# Designing a nanobody against a streptococcal DUF4325 protein

The target was a DUF4325 domain-containing protein from Streptococcus.

Target sequence: MKRIELEFEDKTLIGLYGRSFGINVFDKQVKNEAKDESKVILVFPRYIETVGSSFAQGLLSEDLERFGYEYVRNKYQIVSETKGFEKQFWRGFVNE

Starting nanobody, numbered sequentially along the chain: DVQLVESGGGVVQPGGSLRLSCVASGYTSSIAVIGWYRQAPGKEREKVAHIFIDGRIRYADSAKGRFTISRDESKNTVYLQMNSLRPEDTAAYYCRAQSDTDPNSYWGQGTLVTVSS

Predicted complex (target, then binder):
């Protein structure tokens, strides 16, 4: 099980939005560390208090397109100090 | 695009109150979070208070108990009620919004608050 602590250059950010931003974060911070892992914990920093569906979908889009929703939901665990963050992260995946 | 215009700044004595307004226009339905930052001369810009589209509110420690953020959706306006003002609250106050569809942030031009005797 691999633990990846995500970081963002702009510390004034409160929320993560945009599909392209999600794709970029995966490519830079997740892809190489996650490629041989069956379980990955993605830890979001405390200053990030909300996440948009487009960002979440972009972040996991490569694995989603290759392996489908069930694989992605089982591989990735979302961790944050913000109450309800995990539910927000997965919300966009439920409606598709 | 979203445009933000702040107002309500001014000069006030310690212990006084001010109410800042931030009027949003343009593609305001894309706003996922909106709130206030401040920057004192020679210092870094810091978070003050934010309100999320789902109604959650967050305050910086320096603002808790003295400042109140609120929103009037019918007017696309966010307010910061500042009470018990101190000289340390002297700063340019900026409204900021983040869009839910892209990584862009939108900033107002700022309104100056001066707290001095």
């Amino acid at each position: 099980m691999k633990r990846i602590e995500l970081e963002f250059e702009d510390k004034t950010l409160i929320g993560l939005y945009g599909r392209s931003f999600g794709i970029n974060v995966f490519d830079k911070q997740v892809k190489n560390e996650a490629k041989d892992e069956s379980k990955v914990i993605l830890v979001f920093p405390r200053y990030i208090e909300t996440v948009g569906s487009s960002f979440a979908q972009g972040l996991l889009s490569e694995d989603l397109e290759r392996f489908g929703y069930e694989y992605v939901r089982n591989k990735y665990q979302i961790v944050s100090e913000t109450k309800g963050f995990e539910k927000q992260f997965w919300r966009g995946f439920v409606n598709e | 695009d979203v445009q933000l215009v702040e107002s309500g700044g001014g000069v006030v004595q310690p212990g006084g109150s001010l109410r800042l307004s931030c009027v949003a226009s343009g593609y305001t339905s894309s706003i996922a979070v909106i709130g206030w930052y401040r920057q004192a001369p020679g210092k870094e810009r810091e978070k003050v208070a934010h309100i999320f589209i789902d109604g959650r509110i967050r305050y910086a420690d320096s603002a808790k108990g003295r400042f109140t953020i609120s929103r009037d959706e019918s007017k696309n306006t966010v307010y910061l009620q500042m009470n018990s003002l101190r000289p340390e609250d002297t700063a340019a106050y900026y409204c900021r919004a983040q869009s839910d569809t892209d990584p862009n942030s939108y900033w107002g031009q700022g309104t100056l608050v001066t707290v001095s005797s």

All structures and effects on binding described here came from computation, not from experiment.

## 1. F52P+R56K

F52P+R56K was predicted to destabilize the complex relative to the starting nanobody, which served as the template. In the binder's CDR2, Phe52 had rested against the target's Ile14 and Thr50, while Arg56 hydrogen-bonded to that threonine. The mutant could not be placed reliably on the target. Proline removes a broad aromatic surface and constrains the backbone, and lysine has less reach than arginine, so either change could have contributed.

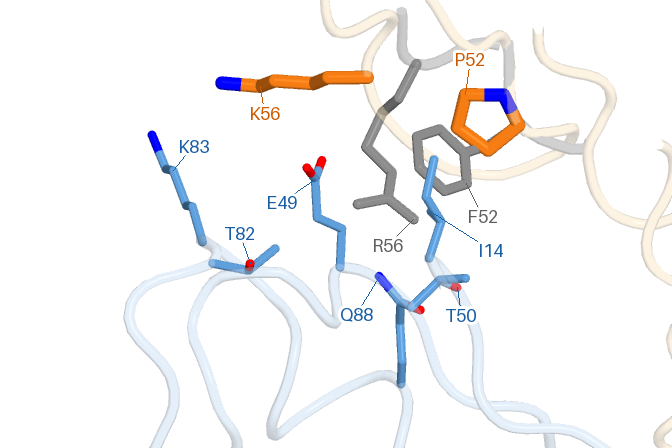
F52P+R56K laid onto the earlier design's pose near target Ile14, Glu49 and Thr50, with old side chains gray, new ones orange and target residues blue. Dashes in these pictures mark polar contacts in a single prediction; the description keeps to bonds found in a majority of the models.

## 2. S99A+D102N

With S99A+D102N, predicted affinity stayed about the same, and the template was kept. Before and after these CDR3 changes, binder residue 99 only grazed target Tyr17, and residue 102 grazed Tyr17 and Gly18. Neither the serine hydroxyl nor the aspartate charge seemed to be doing much.

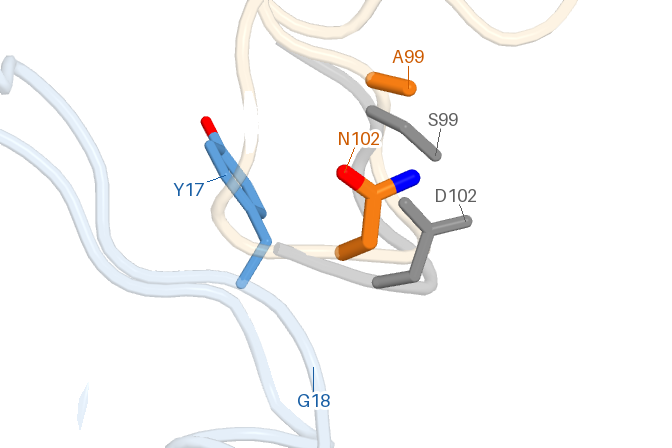
S99A+D102N beside target Tyr17 and Gly18.

## 3. D102G

D102G was predicted to stabilize the complex and became the template. Like the aspartate before it, the binder's Gly102 made only glancing contact with target Tyr17 and Gly18, so its own contacts did not explain the gain. Glycine can adopt backbone angles that are costly for other residues, which may have let CDR3 settle more comfortably.

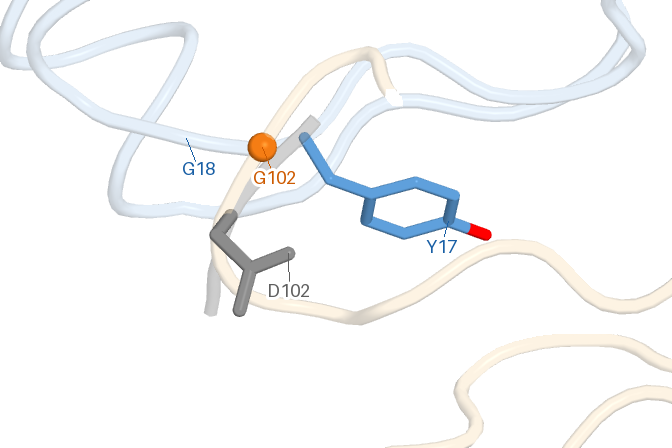
D102G beside target Tyr17 and Gly18.

## 4. R56Y+T101Y

The R56Y+T101Y mutant was far less likely to bind, by the model, and was dropped. Binder Arg56 had hydrogen-bonded to target Thr50, and Thr101 in CDR3 had brushed Tyr17 and Gly18. No dependable arrangement emerged with the tyrosines in place. A bulky ring may have been hard to fit at either site.

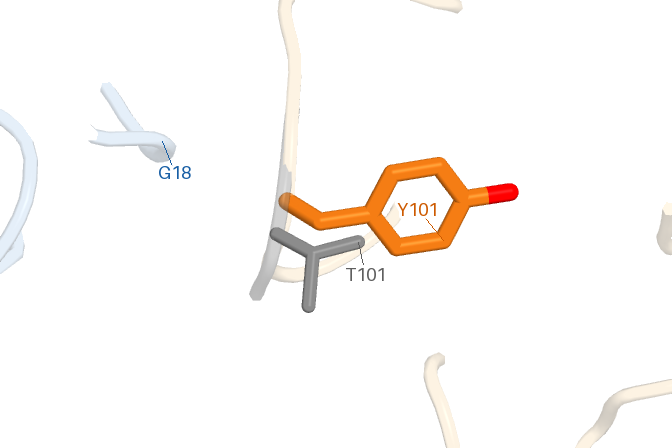
T101Y near target Gly18.

## 5. V33T+F52A

Predicted affinity was much lower for V33T+F52A, which left the template as it was. The binder's Val33, in CDR1, had only skimmed target Tyr17, whereas Phe52 had lain against Ile14 and Thr50. The mutant's position on the target was uncertain. Losing the ring that covered a hydrophobic isoleucine was a plausible cause, as in mutant 1, but Phe52 was not changed alone in either case.

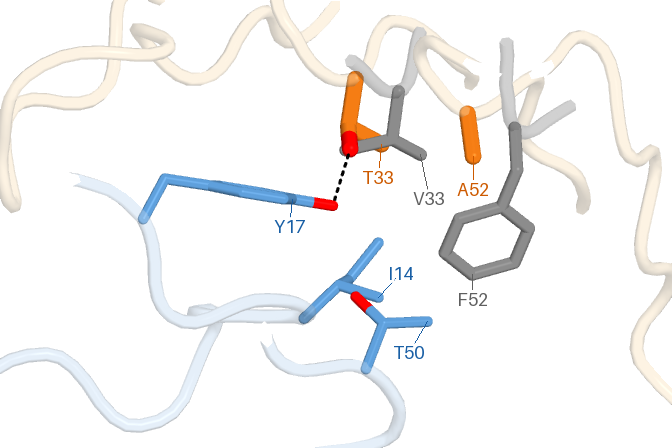
V33T+F52A with target Ile14, Tyr17 and Thr50.

## 6. R96I+G102T

R96I+G102T was predicted to destabilize the complex severely and was not kept. Arg96, in the binder's CDR3, had formed a salt bridge with target Asp10, hydrogen-bonded to the backbone and side chain of Thr12, and leaned against Thr12 and Leu13. Isoleucine can supply none of those polar interactions. Threonine also put a branched side chain where Gly102 had skirted Tyr17 and Gly18. Without a trustworthy model of the complex, the two effects could not be separated.

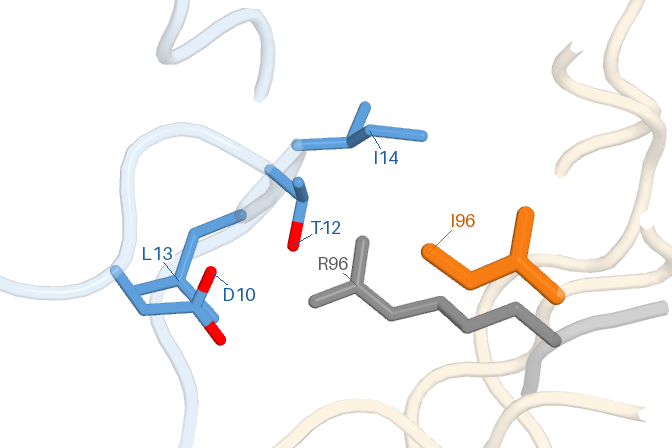
R96I with target Asp10, Thr12, Leu13 and Ile14.

## 7. A32M+R96E

For A32M+R96E, predicted affinity was far lower, and the template stood. The binder's small Ala32, in CDR1, had sat against target Tyr17, where methionine might have been crowded. Glutamate at binder position 96 replaced the salt-bridge partner of target Asp10 with a like charge, presumably turning attraction into repulsion. No reliable binding geometry was found to check either idea.

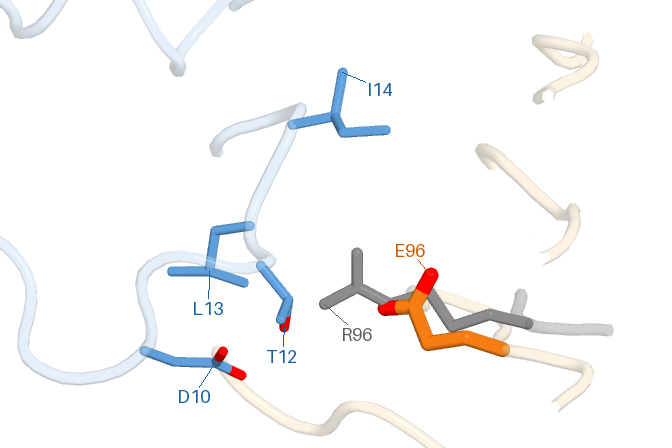
R96E with target Asp10, Thr12, Leu13 and Ile14.

## 8. R58E+R96Y

R58E+R96Y made the nanobody less likely to bind, by the model, and was set aside. Binder Arg58, in CDR2, had formed a salt bridge with target Glu49, which the new glutamate hardly reached. Tyr96 kept a hydrogen bond to the target's Thr12 backbone and met Ile14, but had no bridge to Asp10. Elsewhere, binder Val33 gained packing with Tyr17, and framework Tyr37 lost its packing with Thr12. The new nonpolar contacts apparently did not repay the loss of charge pairing.

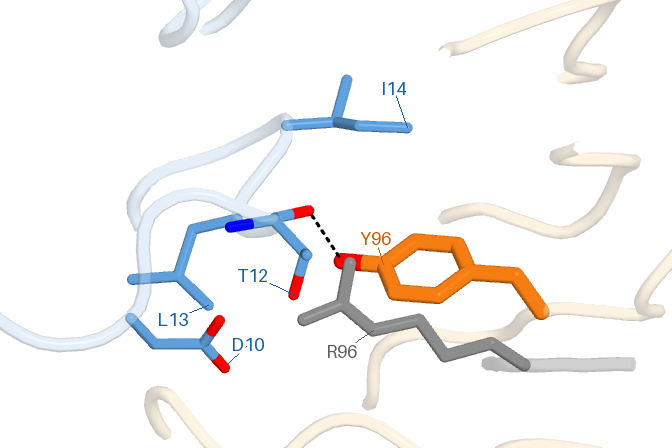
R96Y with target Asp10, Thr12, Leu13 and Ile14.

## 9. R56K+S99D

R56K+S99D was predicted to leave the complex about as stable as before, so the template was retained. Binder Lys56 gave up the hydrogen bond to target Thr50 and found no lasting partner. Asp99 grazed Tyr17 as serine had, and binder Arg96 slipped away from Leu13. The bond from position 56 thus looked dispensable, which made F52P the likelier cause of the decline in mutant 1.

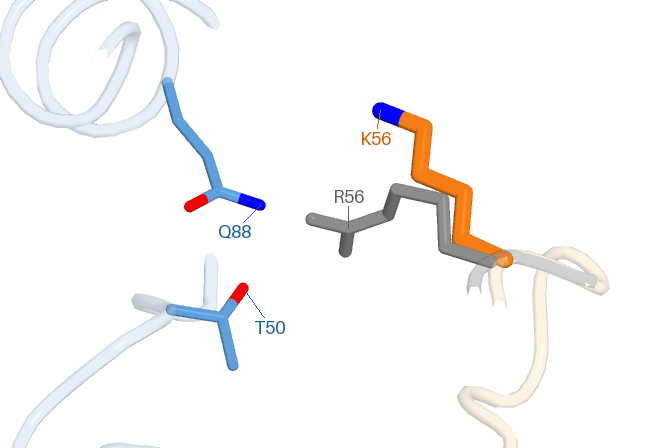
R56K near target Thr50 and Gln88.

## 10. R58Y+G102L

The model rated R58Y+G102L much less likely to bind, and it was discarded. Tyrosine removed the positive charge that binder Arg58 had paired with target Glu49, while leucine added bulk where Gly102 had passed Tyr17 and Gly18. The complex was too uncertain to show which mattered more.

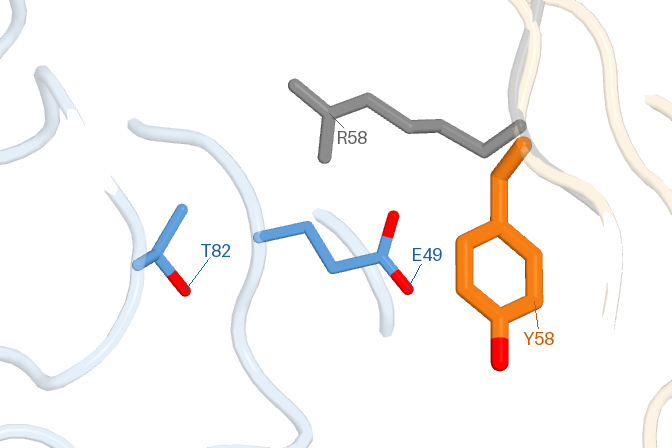
R58Y near target Glu49 and Thr82.

## 11. S105L

S105L lowered predicted affinity and was not carried forward. Ser105, in the binder's CDR3, had lain at the fringe of target Asp10 and Leu13. Leucine made firm contact with Leu13, and framework Lys47 gained contact with Thr12. However, binder Arg96 lost both its salt bridge to Asp10 and its contact with Leu13, and binder Trp107 left Thr12. The leucine seems to have gained its hydrophobic contact by displacing a more valuable neighbor.

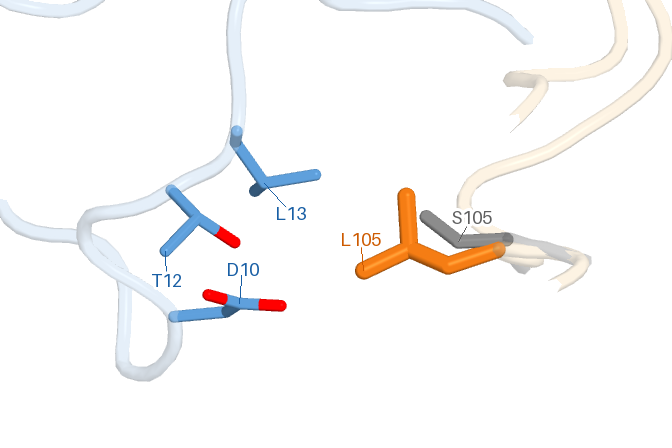
S105L with target Asp10, Thr12 and Leu13.

## 12. D100Y

D100Y was predicted to destabilize the complex, leaving the template unchanged. Asp100, in the binder's CDR3, had only brushed target Tyr17 and Gly18 in this template. Tyrosine lay against Tyr17, and binder Lys47 gained a hydrogen bond to the target's Leu13 backbone. These contacts did not account for the decline: an interface can look fuller without its prediction improving.

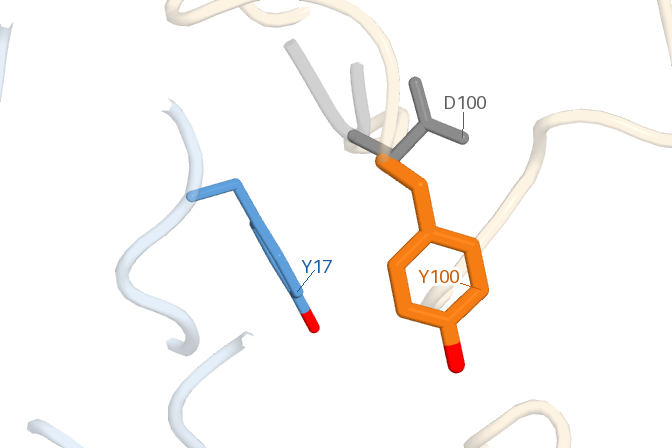
D100Y beside target Tyr17.

## 13. I53R+G102D

Predicted affinity was lower with I53R+G102D, and neither change was adopted. Binder residue 53, in CDR2, had no persistent target contact as isoleucine or arginine, and Asp102 remained peripheral to Tyr17 and Gly18. Binder Lys47 gained a hydrogen bond to the Leu13 backbone and Asp100 moved against Tyr17, while Arg56 lost its bond to Thr50 and Trp107 its contact with Thr12. Since G102D undid the gain of mutant 3, it was the simplest explanation.

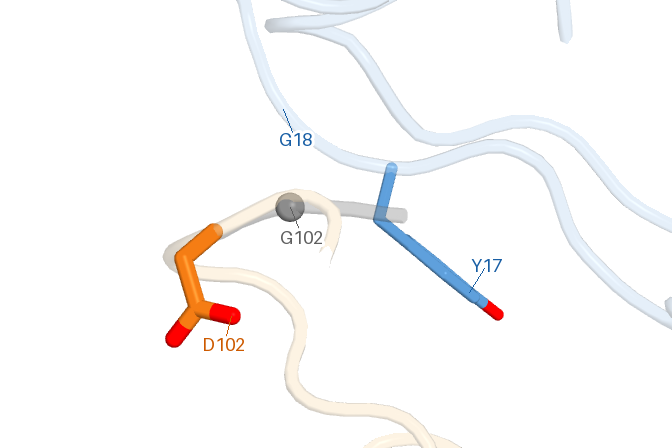
G102D beside target Tyr17 and Gly18.

## 14. G102L

G102L on its own was predicted to destabilize the complex greatly and was rejected. Glycine had only skirted target Tyr17 and Gly18, yet with leucine the binder could no longer be positioned reliably. This change could therefore explain mutant 10 without any cost from R58Y. A backbone preference might underlie the pattern at position 102, since aspartate and asparagine tolerate glycine-like angles better than leucine or threonine do.

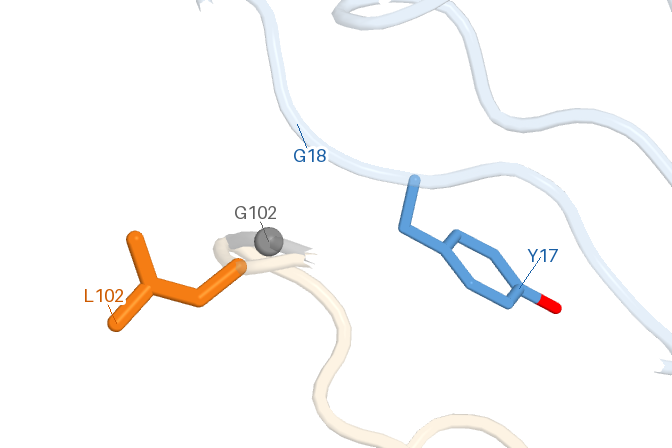
G102L beside target Tyr17 and Gly18.

## 15. H50Y+T101D

H50Y+T101D raised predicted affinity and became the new template. His50, in the binder's CDR2, had rested on target Ile14. The longer tyrosine kept that contact and also reached Glu49, lying against it and forming a hydrogen bond. Binder Asp101 merely grazed Gly18. Binder Lys47 gained contact with Thr12 and a hydrogen bond to the Leu13 backbone, while the Arg56 bond to Thr50 and the Trp107 contact with Thr12 disappeared. Tyrosine's ring and hydroxyl suited this mixed nonpolar and acidic patch, although its contribution was not isolated from T101D.

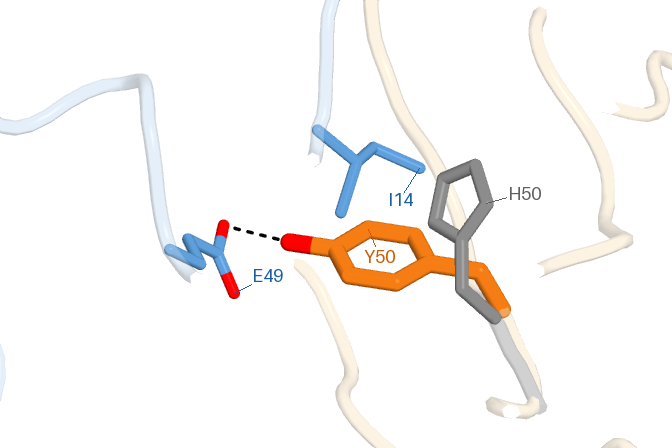
H50Y with target Ile14 and Glu49.

## 16. A32V+Q98I

By the model, A32V+Q98I was far less likely to bind than the new template, which was kept. Gln98, in the binder's CDR3, had hydrogen-bonded to the backbone of target Ile14 and Gly15 and lain against Tyr17. Isoleucine has no side-chain amide for such bonds, and valine enlarged binder residue 32 right beside Tyr17. Lost bonds, crowding or both may explain why no credible complex emerged.

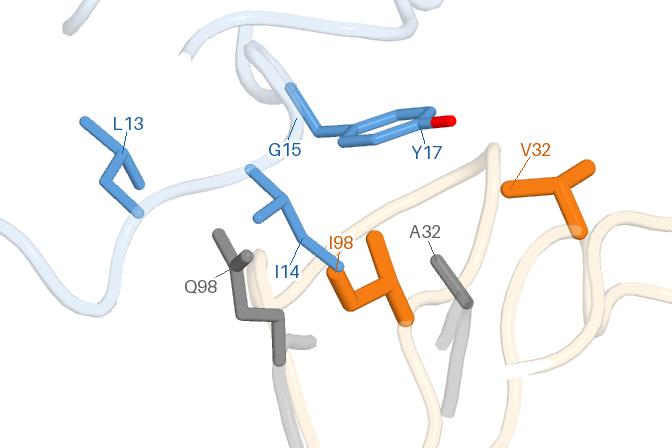
A32V+Q98I with target Leu13, Ile14, Gly15 and Tyr17.

## 17. S99D

S99D left predicted affinity essentially unchanged and was not adopted. Binder residue 99 stayed at the margin of target Tyr17, although neighboring Gln98 lost its packing against that ring. Together with mutants 2 and 9, this suggested that serine, alanine and aspartate served about equally well here.

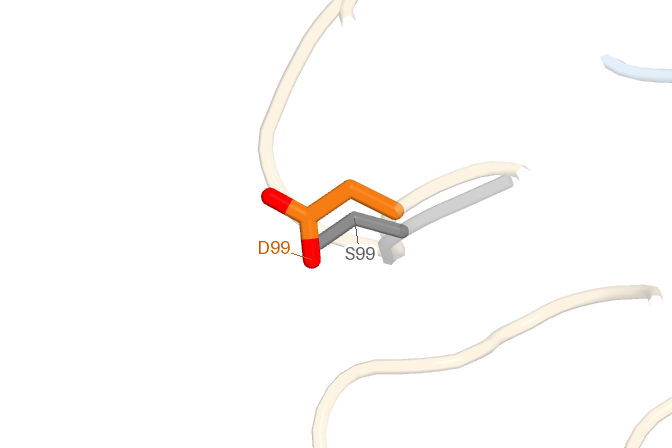
S99D, with no target residue close enough to be drawn.

## 18. R96Y+Q98N

R96Y+Q98N was predicted to destabilize the complex substantially, and the template remained. Binder Tyr96 bonded to the target's Thr12 backbone and met Thr12 and Ile14, but lost the Asp10 salt bridge, the bond to the Thr12 side chain and contact with Leu13. The shorter Asn98 kept the backbone bonds to Ile14 and Gly15 but no longer lay against Tyr17.

Elsewhere in the binder, Val33 met Tyr17, Gly102 formed a backbone-to-backbone hydrogen bond with it, and Arg56 regained Thr50, while Lys47 lost its contact with Thr12 and its bond to Leu13. Every mutant lacking Arg96 had fared worse, suggesting that its polar network mattered, though each carried a second change.

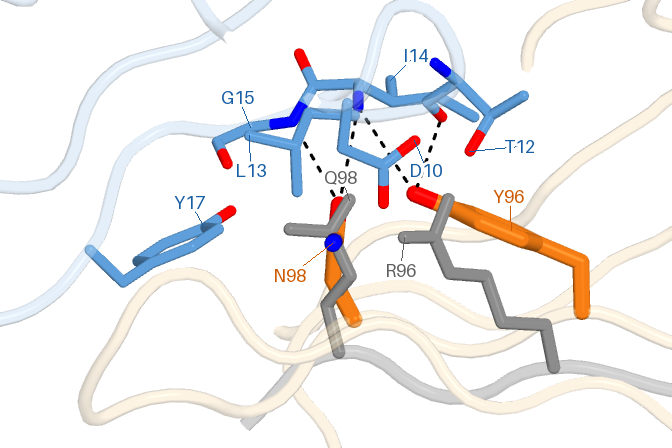
R96Y+Q98N with target Asp10, Thr12, Leu13, Ile14, Gly15 and Tyr17.

## 19. I53R+D100F

I53R+D100F was predicted to stabilize the complex, and both changes were kept. Binder Phe100 settled against target Tyr17, which aspartate had only brushed. Arg53 made no sustained target contact, and binder Arg96 lost its packing with Thr12 while keeping its hydrogen bonds. Contact between the aromatic rings was a plausible source of the gain, but D100F was not tested alone. Tyrosine had met the same ring in mutant 12 and fared worse, so the missing hydroxyl, the different template or Arg53 may have made the difference.

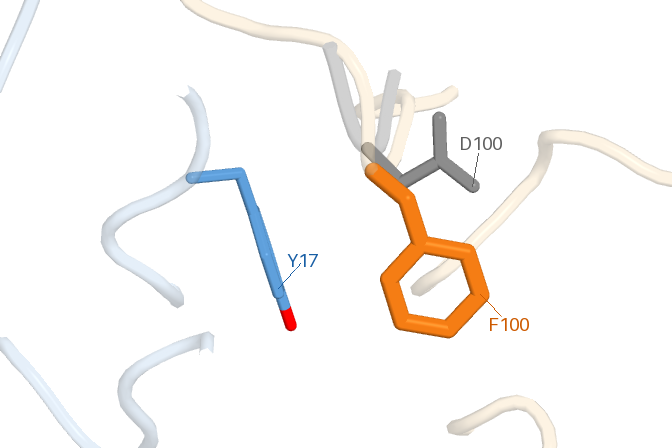
D100F beside target Tyr17.

## The final design and what the target wants

The best design carried H50Y+I53R+D100F+T101D+D102G. Its predicted affinity was far higher than that of the starting nanobody, and its modelled interface was moderately confident.

Final sequence: DVQLVESGGGVVQPGGSLRLSCVASGYTSSIAVIGWYRQAPGKEREKVAYIFRDGRIRYADSAKGRFTISRDESKNTVYLQMNSLRPEDTAAYYCRAQSFDGPNSYWGQGTLVTVSS

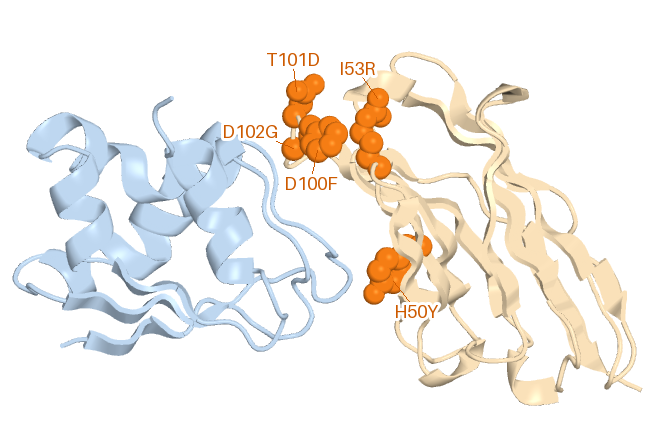
The whole final complex, with the target pale blue, the binder pale orange and the side chains that differ from the start as orange spheres.

The predictions favored a binder that met the target's loop from Asp10 to Gly15 with well-placed polar groups. Binder Arg96 paired with Asp10 and bonded to Thr12, while the Gln98 amide engaged the backbone of Ile14 and Gly15. Framework Tyr37 and Lys47, never changed, added bonds to the backbone of target Thr12, Leu13 and Tyr47.

Around target Ile14, the predictions favored aromatic cover from binder Tyr50 and Phe52, joined by Val33. The adjacent target Glu49 took a hydrogen bond from Tyr50 and a salt bridge from Arg58. Target Tyr17 was met by the binder's small Ala32, by Gln98 and by Phe100, while binder Pro103 rested on target Phe21. Glycine was preferred at binder position 102, the only improvement traced to a single change. Position 99 tolerated the small residues tried, and the hydrogen bond from position 56 appeared optional.

The predictions argued directly against leucine at binder positions 102 and 105, and against tyrosine at 100 in the template where it was tried. Less directly, through paired changes, they argued against replacing Arg96, Gln98 or Phe52, enlarging Ala32, or placing acidic side chains opposite target Asp10 and Glu49.